User: The target is an AraC family transcriptional regulator from Bacteroidales: MDNGLTRDRTAEMIGTNRTYLSRVINEKTGMSFVNYLNSYRIEKALEILSDTDDDTPLKAIGPAVGFSSMSTFYKLFQEKVGMTPTKYRQKIIEISKNDNLTKSA

The starting nanobody, numbered sequentially along its chain, is: QVKLQESGGGLVQPGGSLRLSCASSVPISSFNNMGWYRQAPGKQRELVAGIFRLGSTKYADSVKGRFTISRDDAKNTVFLQMNSLTTEDTAVYYCNAILIEGGDLYAYWGQGTQVTVSS

The predicted pose of the binder on its target:
Amino acid sequence: MDNGLTRDRTAEMIGTNRTYLSRVINEKTGMSFVNYLNSYRIEKALEILSDTDDDTPLKAIGPAVGFSSMSTFYKLFQEKVGMTPTKYRQKIIEISKNDNLTKSA
Amino acid sequence: QVKLQESGGGLVQPGGSLRLSCASSVPISSFNNMGWYRQAPGKQRELVAGIFRLGSTKYADSVKGRFTISRDDAKNTVFLQMNSLTTEDTAVYYCNAILIEGGDLYAYWGQGTQVTVSS
């Protein structure tokens, strides 16, 4: 009995799973795999930026969520969120510091 | 006009559970994210849990493993299941929703619901 091919089968399954995953994502969401992955990365950046106790520098957020280019990170963040990461963090801090405001009007 | 209404707060013994609900007057899919904040007497308001459009979640370290945030888009409602409660969880809990539109950020808050954990 020879069980020695597990590494090769795992690599093959990973490749197959990625292609199949791309097809399923497109069918369910209408998005390419790359667009879905980037949307998820931007959502992870929003998680970091929405935590006012997290002081991760803006220049570190893109790499932390998987972007190799800062210009790509800022561009996609603007496109998908509708504002810059800097402005988003500033606004979250502003709304989080109101300790006696109970409701929006 | 966006309105958020919390329910499910109350008095509970340590070790008990509560489930908070936050009903929205508009589709919750329109928000960038929603979440729960809490404020105890004499403390700053803090994020407890957040949930985002693609379903990812974030928790404060103090509640991880005990609290679960979830959403039901068909009912326009976000939930917070709170298990293994301690007196340190006593606070007013606020539902929050973030809308980003026209390059601006709008925050909506519920009225708050009191959670009291006391033996």

Expert: Every structure and binding effect described here is a computational prediction, not a measurement.

User: What does F52->N do in the binder's CDR2?

Expert: F52 rests against the target's helical residues E43, L46 and E47. The edit is predicted to diminish binding sharply. No reliable pose emerges, perhaps because polar asparagine poorly covers L46 and the glutamates' carbon stems.

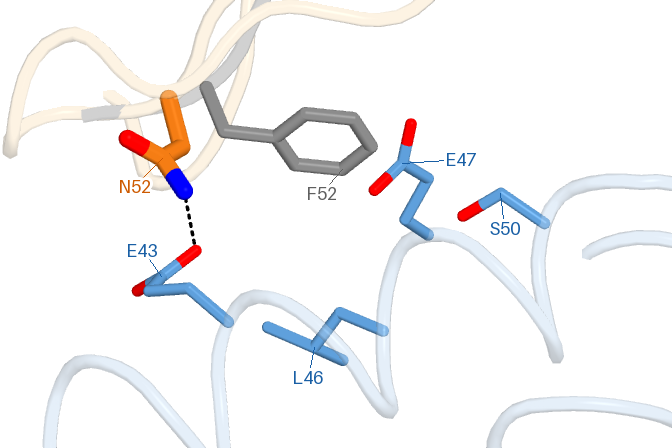
F52->N beside target E43, L46, E47 and S50, with the old side chain gray, the new one orange and target residues blue. Each close-up shows one of several predicted models, with close polar atoms joined by dashes; the text follows the consensus of the predictions, so the two can differ.

User: What about F52->I with S56->I?

Expert: Near F52, the binder's S56 hydrogen bonds to target E43 and E47. Predicted binding is weaker. The pose is uncertain, and neither edit can be blamed alone.

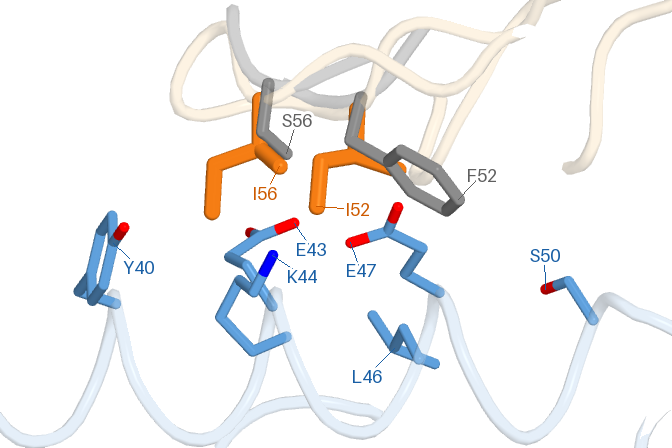
F52->I and S56->I with target Y40, E43, K44, L46, E47 and S50.

User: And F52->Q with G103->Y?

Expert: F52 covers the patch around target L46, while G103 in CDR3 hydrogen bonds through its backbone to target K87. Computed binding goes down steeply. There is no dependable pose, possibly because two contact loops are disturbed at once.

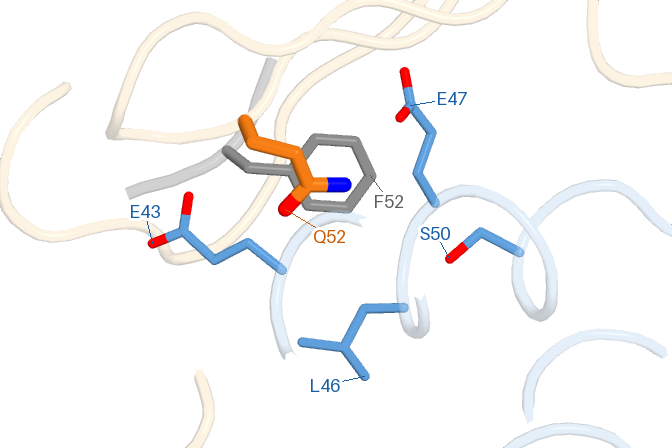
F52->Q near target E43, L46, E47 and S50.

User: How does I100->F fare?

Expert: I100 in CDR3 nestles against target V81, G82 and Y88. This variant is predicted to diminish binding. The ring reaches target L46 and keeps V81 and Y88, but binder N33 loses its hydrogen bond to Y88 and binder D104 its salt bridge to K87. The extra bulk may displace those partners.

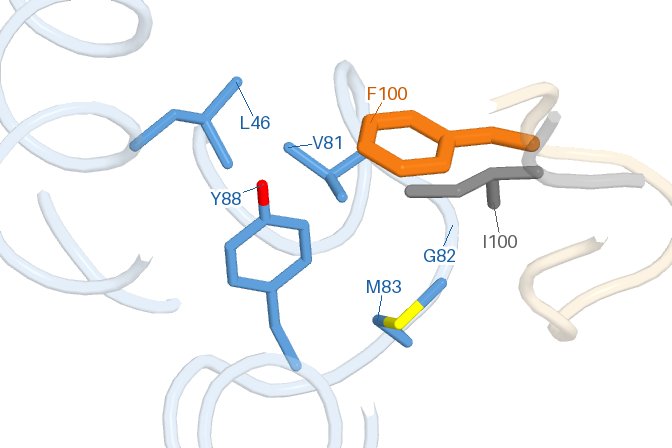
I100->F among target L46, V81, G82, M83 and Y88.

User: What happens with G103->I?

Expert: The glycine's backbone bonds to target K87. Predicted binding is much weaker, and the binder has no convincing placement. The loop may need glycine's small size or its unusual backbone angles.

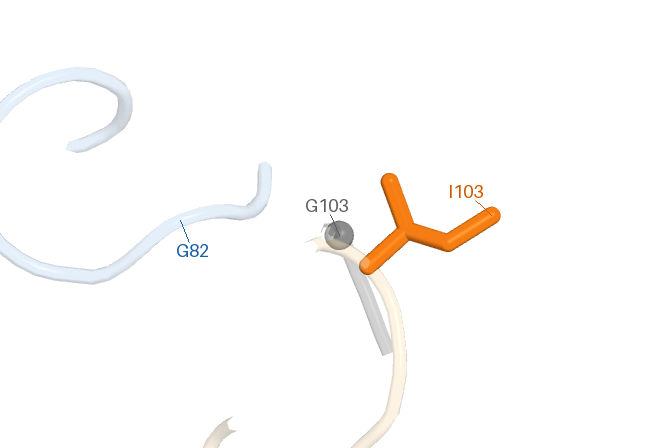
G103->I next to target G82.

User: And S56->G?

Expert: The serine hydrogen bonds to target E43 and E47. Computed binding goes up, so this variant replaces the starting design as the incumbent. G56 bonds to E43 through its backbone, and its flexibility may help CDR2 settle against the helix.

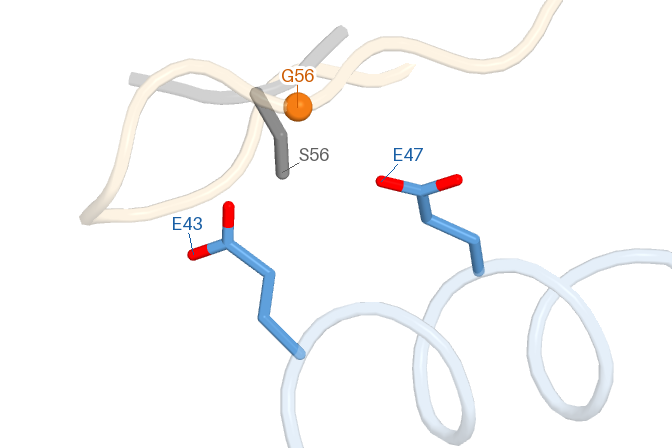
S56->G beside target E43 and E47.

User: With G56 in place, what do F52->A and D104->P do?

Expert: In the incumbent, F52 lies against target E43, L46, E47 and S50, while D104 only grazes target M83. The pair is predicted to diminish binding greatly, leaving no trustworthy pose. Alanine may cover too little surface, proline may distort CDR3, or both.

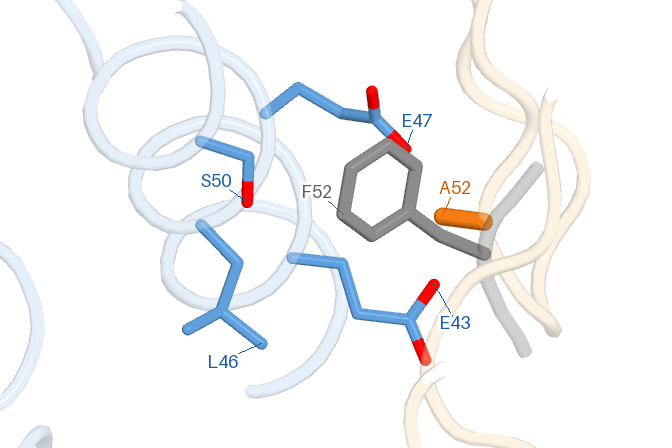
F52->A with target E43, L46, E47 and S50.

User: What about Y106->T?

Expert: Y106 in CDR3 has no lasting contact with the target. Predicted binding is essentially unchanged, and the edit is not kept. Threonine makes no stable contact either, which probably explains the tolerance.

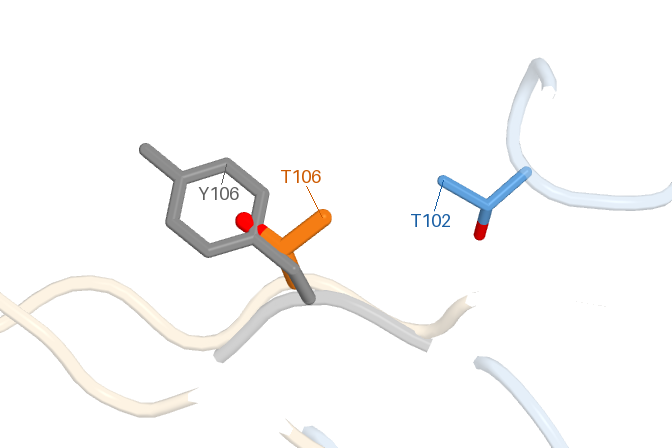
Y106->T near target T102.

User: And A107->F with Y108->R?

Expert: In CDR3, A107 sits against target I95, while Y108 has no consistent partner. Computed binding goes down. F107 still meets I95, R108 brushes target A105, and the binder shifts, perhaps to accommodate the ring, though the edits' effects cannot be separated.

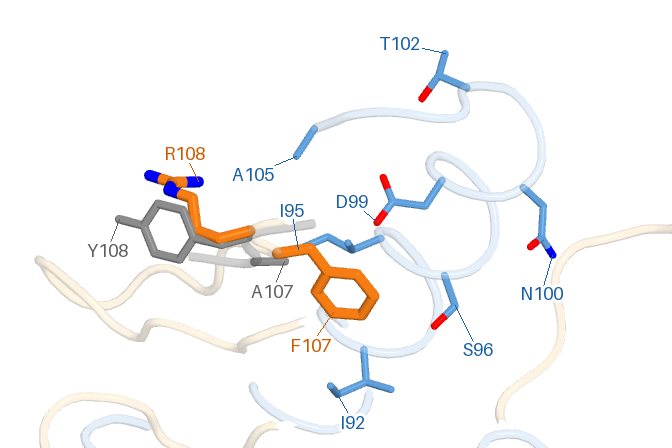
A107->F and Y108->R with target I92, I95, S96, D99, N100, T102 and A105.

User: How about R53->K with I98->R?

Expert: R53 in CDR2 bonds through its backbone to target E43, and I98 in CDR3 lightly touches target I92 and I95. Predicted binding is weaker. K53 keeps the backbone bond and R98 leans on I92, but the pose moves. Binder L105 gains contact with I92 and I95, while binder N33 loses its Y88 bond and binder K58 stops resting on target D51. A charge may be unwelcome beside those nonpolar isoleucines.

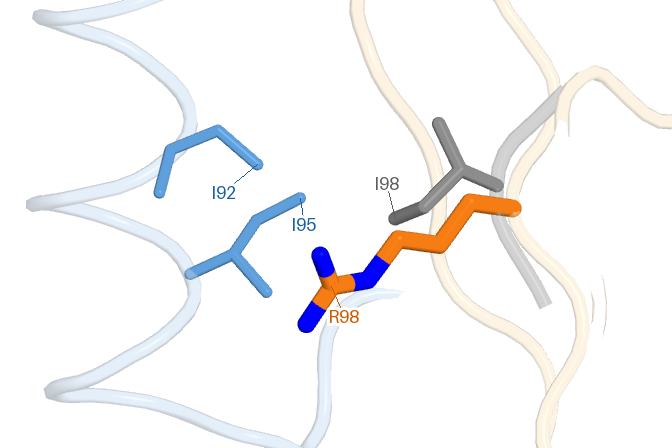
I98->R beside target I92 and I95.

User: What does N33->T do in CDR1?

Expert: N33 hydrogen bonds to target Y88. The edit is predicted to diminish binding. Threonine only skims Y88, so the bond may be given up with nothing to compensate.

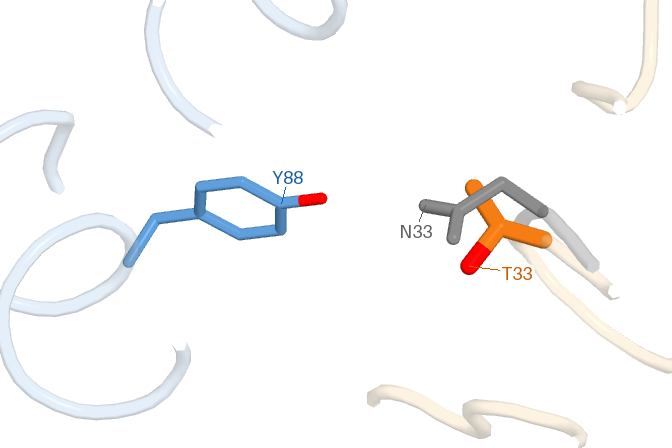
N33->T next to target Y88.

User: And L105->I with Y108->L?

Expert: L105 in CDR3 presses against target Y88 and K91, while Y108 makes no regular contact. Computed binding goes down a long way. I105 touches target M83, Y88 and K91, and L108 stays unengaged. Binder N32 gains a hydrogen bond to Y88, while G56 loses its bond to target E43. These contacts do not explain so large a drop.

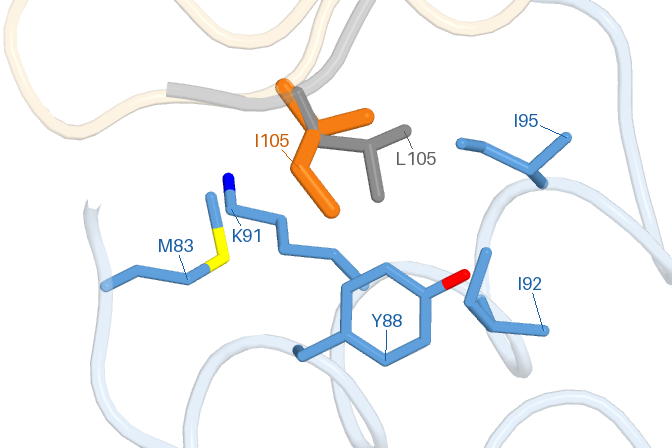
L105->I among target M83, Y88, K91, I92 and I95.

User: What about G103->Y by itself?

Expert: G103 offers its backbone to target K87. Predicted binding is far weaker. Tyrosine keeps that hydrogen bond, so the cost may lie in loop strain or crowding, as with isoleucine here.

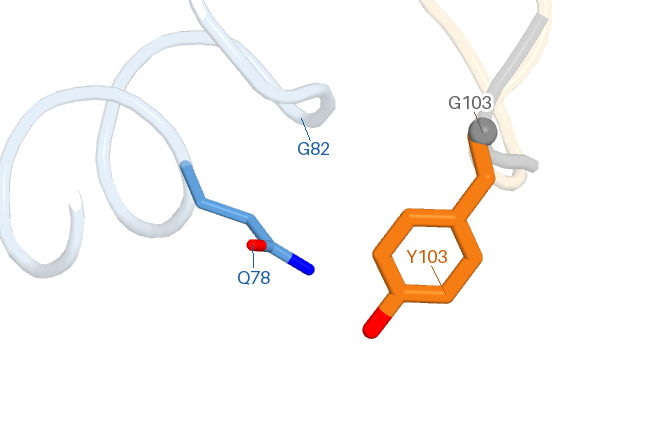
G103->Y near target Q78 and G82.

User: How do F52->R and I98->V fare?

Expert: F52 spans target E43, L46, E47 and S50, and I98 just reaches target I92 and I95. The variant is predicted to diminish binding severely, with no clear pose. Despite the nearby glutamates, arginine may be a poor cover for L46, though the shorter residue at 98 could contribute.

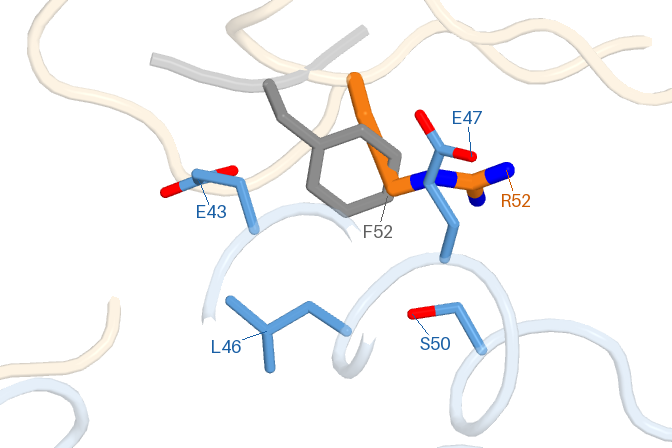
F52->R beside target E43, L46, E47 and S50.

User: And F52->S with A107->L?

Expert: F52 occupies that same patch, and A107 contacts target I95. Computed binding goes down sharply. S52 touches and hydrogen bonds to target E43 and E47 but misses L46, while L107 stays on I95. The binder repositions: its R45 and K58 form salt bridges with target D99 and D54, respectively, but its N33 and G56 lose their hydrogen bonds. New polar contacts apparently cannot offset what is lost.

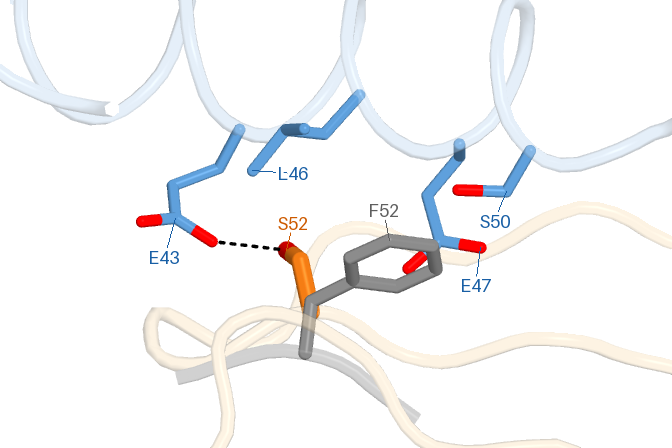
F52->S with target E43, L46, E47 and S50.

User: What happens with L54->P and G103->S?

Expert: L54 in CDR2 lies on target S39, Y40 and E43, with a backbone bond to E43, while G103 bonds to target K87. Predicted binding is much weaker, and the pose is unresolved. Proline lacks the backbone NH that could donate to E43, but losing the glycine might be enough alone.

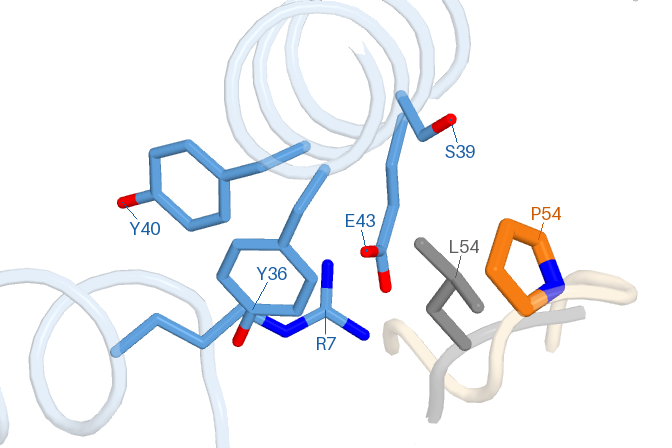
L54->P among target R7, Y36, S39, Y40 and E43.

User: How about N33->P with D104->E?

Expert: N33 hydrogen bonds to target Y88, and D104 has only glancing contact with target M83. The pair is predicted to boost binding and joins G56 in the incumbent. P33 scarcely meets Y88, but E104 forms a salt bridge with target K87, and binder I98 settles onto target I95. Glutamate's longer reach may help, or proline may stiffen CDR1; neither effect is isolated.

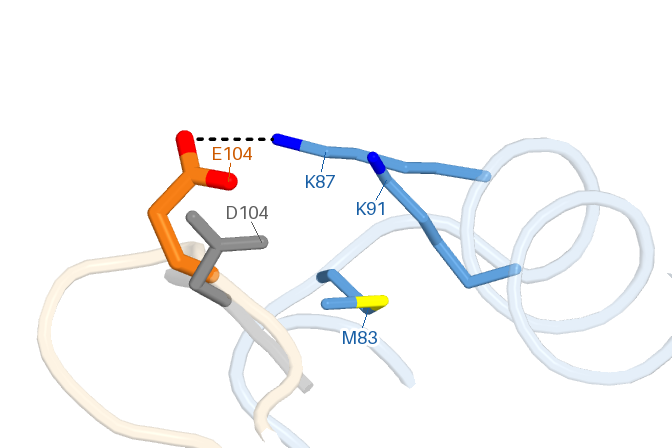
D104->E near target M83, K87 and K91.

User: And F52->V with K58->F?

Expert: F52 covers target E43, L46, E47 and S50, while K58 in CDR2 touches target D51 and forms a salt bridge with it. Predicted binding is stronger, making this variant the incumbent. V52 keeps E43, L46 and E47, and F58 lies across E47, S50 and D51. Binder N32 now bonds to target E43 and touches L46, and binder L47 meets D51. The binder's G56 bond to E43 disappears, as do its I98 contact with I95 and L105 contact with M83. Plausibly, valine preserves nonpolar cover while the new ring takes over the patch's edge, but the credit belongs to the pair.

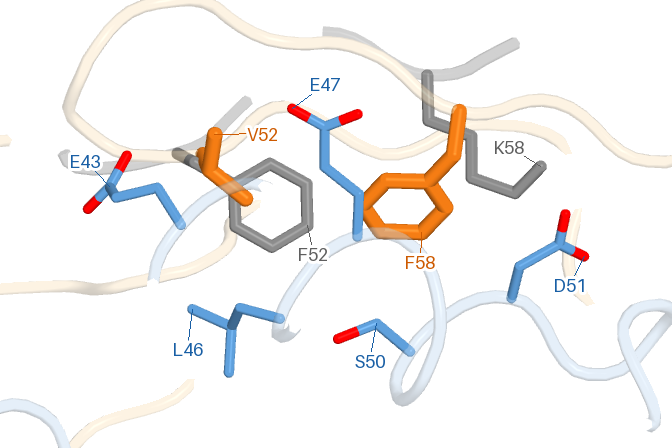
F52->V and K58->F with target E43, L46, E47, S50 and D51.

User: Which design is best overall?

Expert: The incumbent carrying N33->P, F52->V, S56->G, K58->F and D104->E has far stronger predicted binding than the start, with a confidently modelled interface: QVKLQESGGGLVQPGGSLRLSCASSVPISSFNPMGWYRQAPGKQRELVAGIVRLGGTFYADSVKGRFTISRDDAKNTVFLQMNSLTTEDTAVYYCNAILIEGGELYAYWGQGTQVTVSS

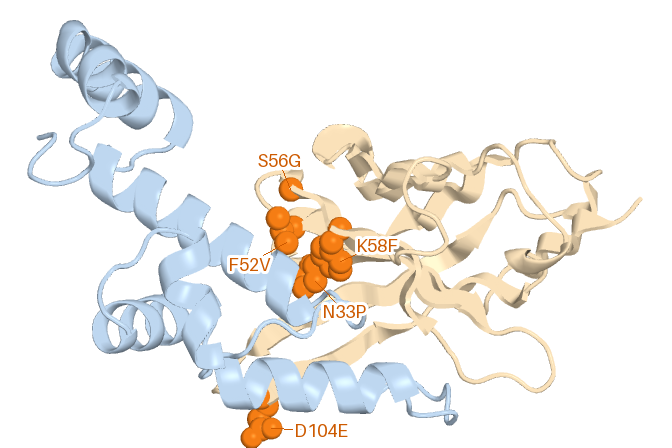
The whole final complex, with the target pale blue, the binder pale orange and side chains that differ from the start as orange spheres.

User: What does this target want from a binder?

Expert: The predictions favor nonpolar cover of the target's stretch from S39 to D51, supplied by binder V52, L54 and F58, with flexible glycine at 56. Target E43 takes hydrogen bonds from binder N32 and the backbone at 53 and 54.

In CDR3, they favor isoleucine at 100 and leucine at 105 around target Y88, alanine at 107 against target I95, and glycine at 103 bonding to target K87. The binder's framework adds Y37, R45 and W109 around target I95 to N98. Proline at 33 and glutamate at 104 are favored together, although the E104 salt bridge is not among the final design's contacts.

They disfavor replacing G103, an aromatic ring at 100 and threonine at 33. Variants with polar or tiny residues at 52, proline at 54, arginine at 98, isoleucine at 105 or bulk at 107 also have weaker predicted binding, though most of that evidence comes from paired edits.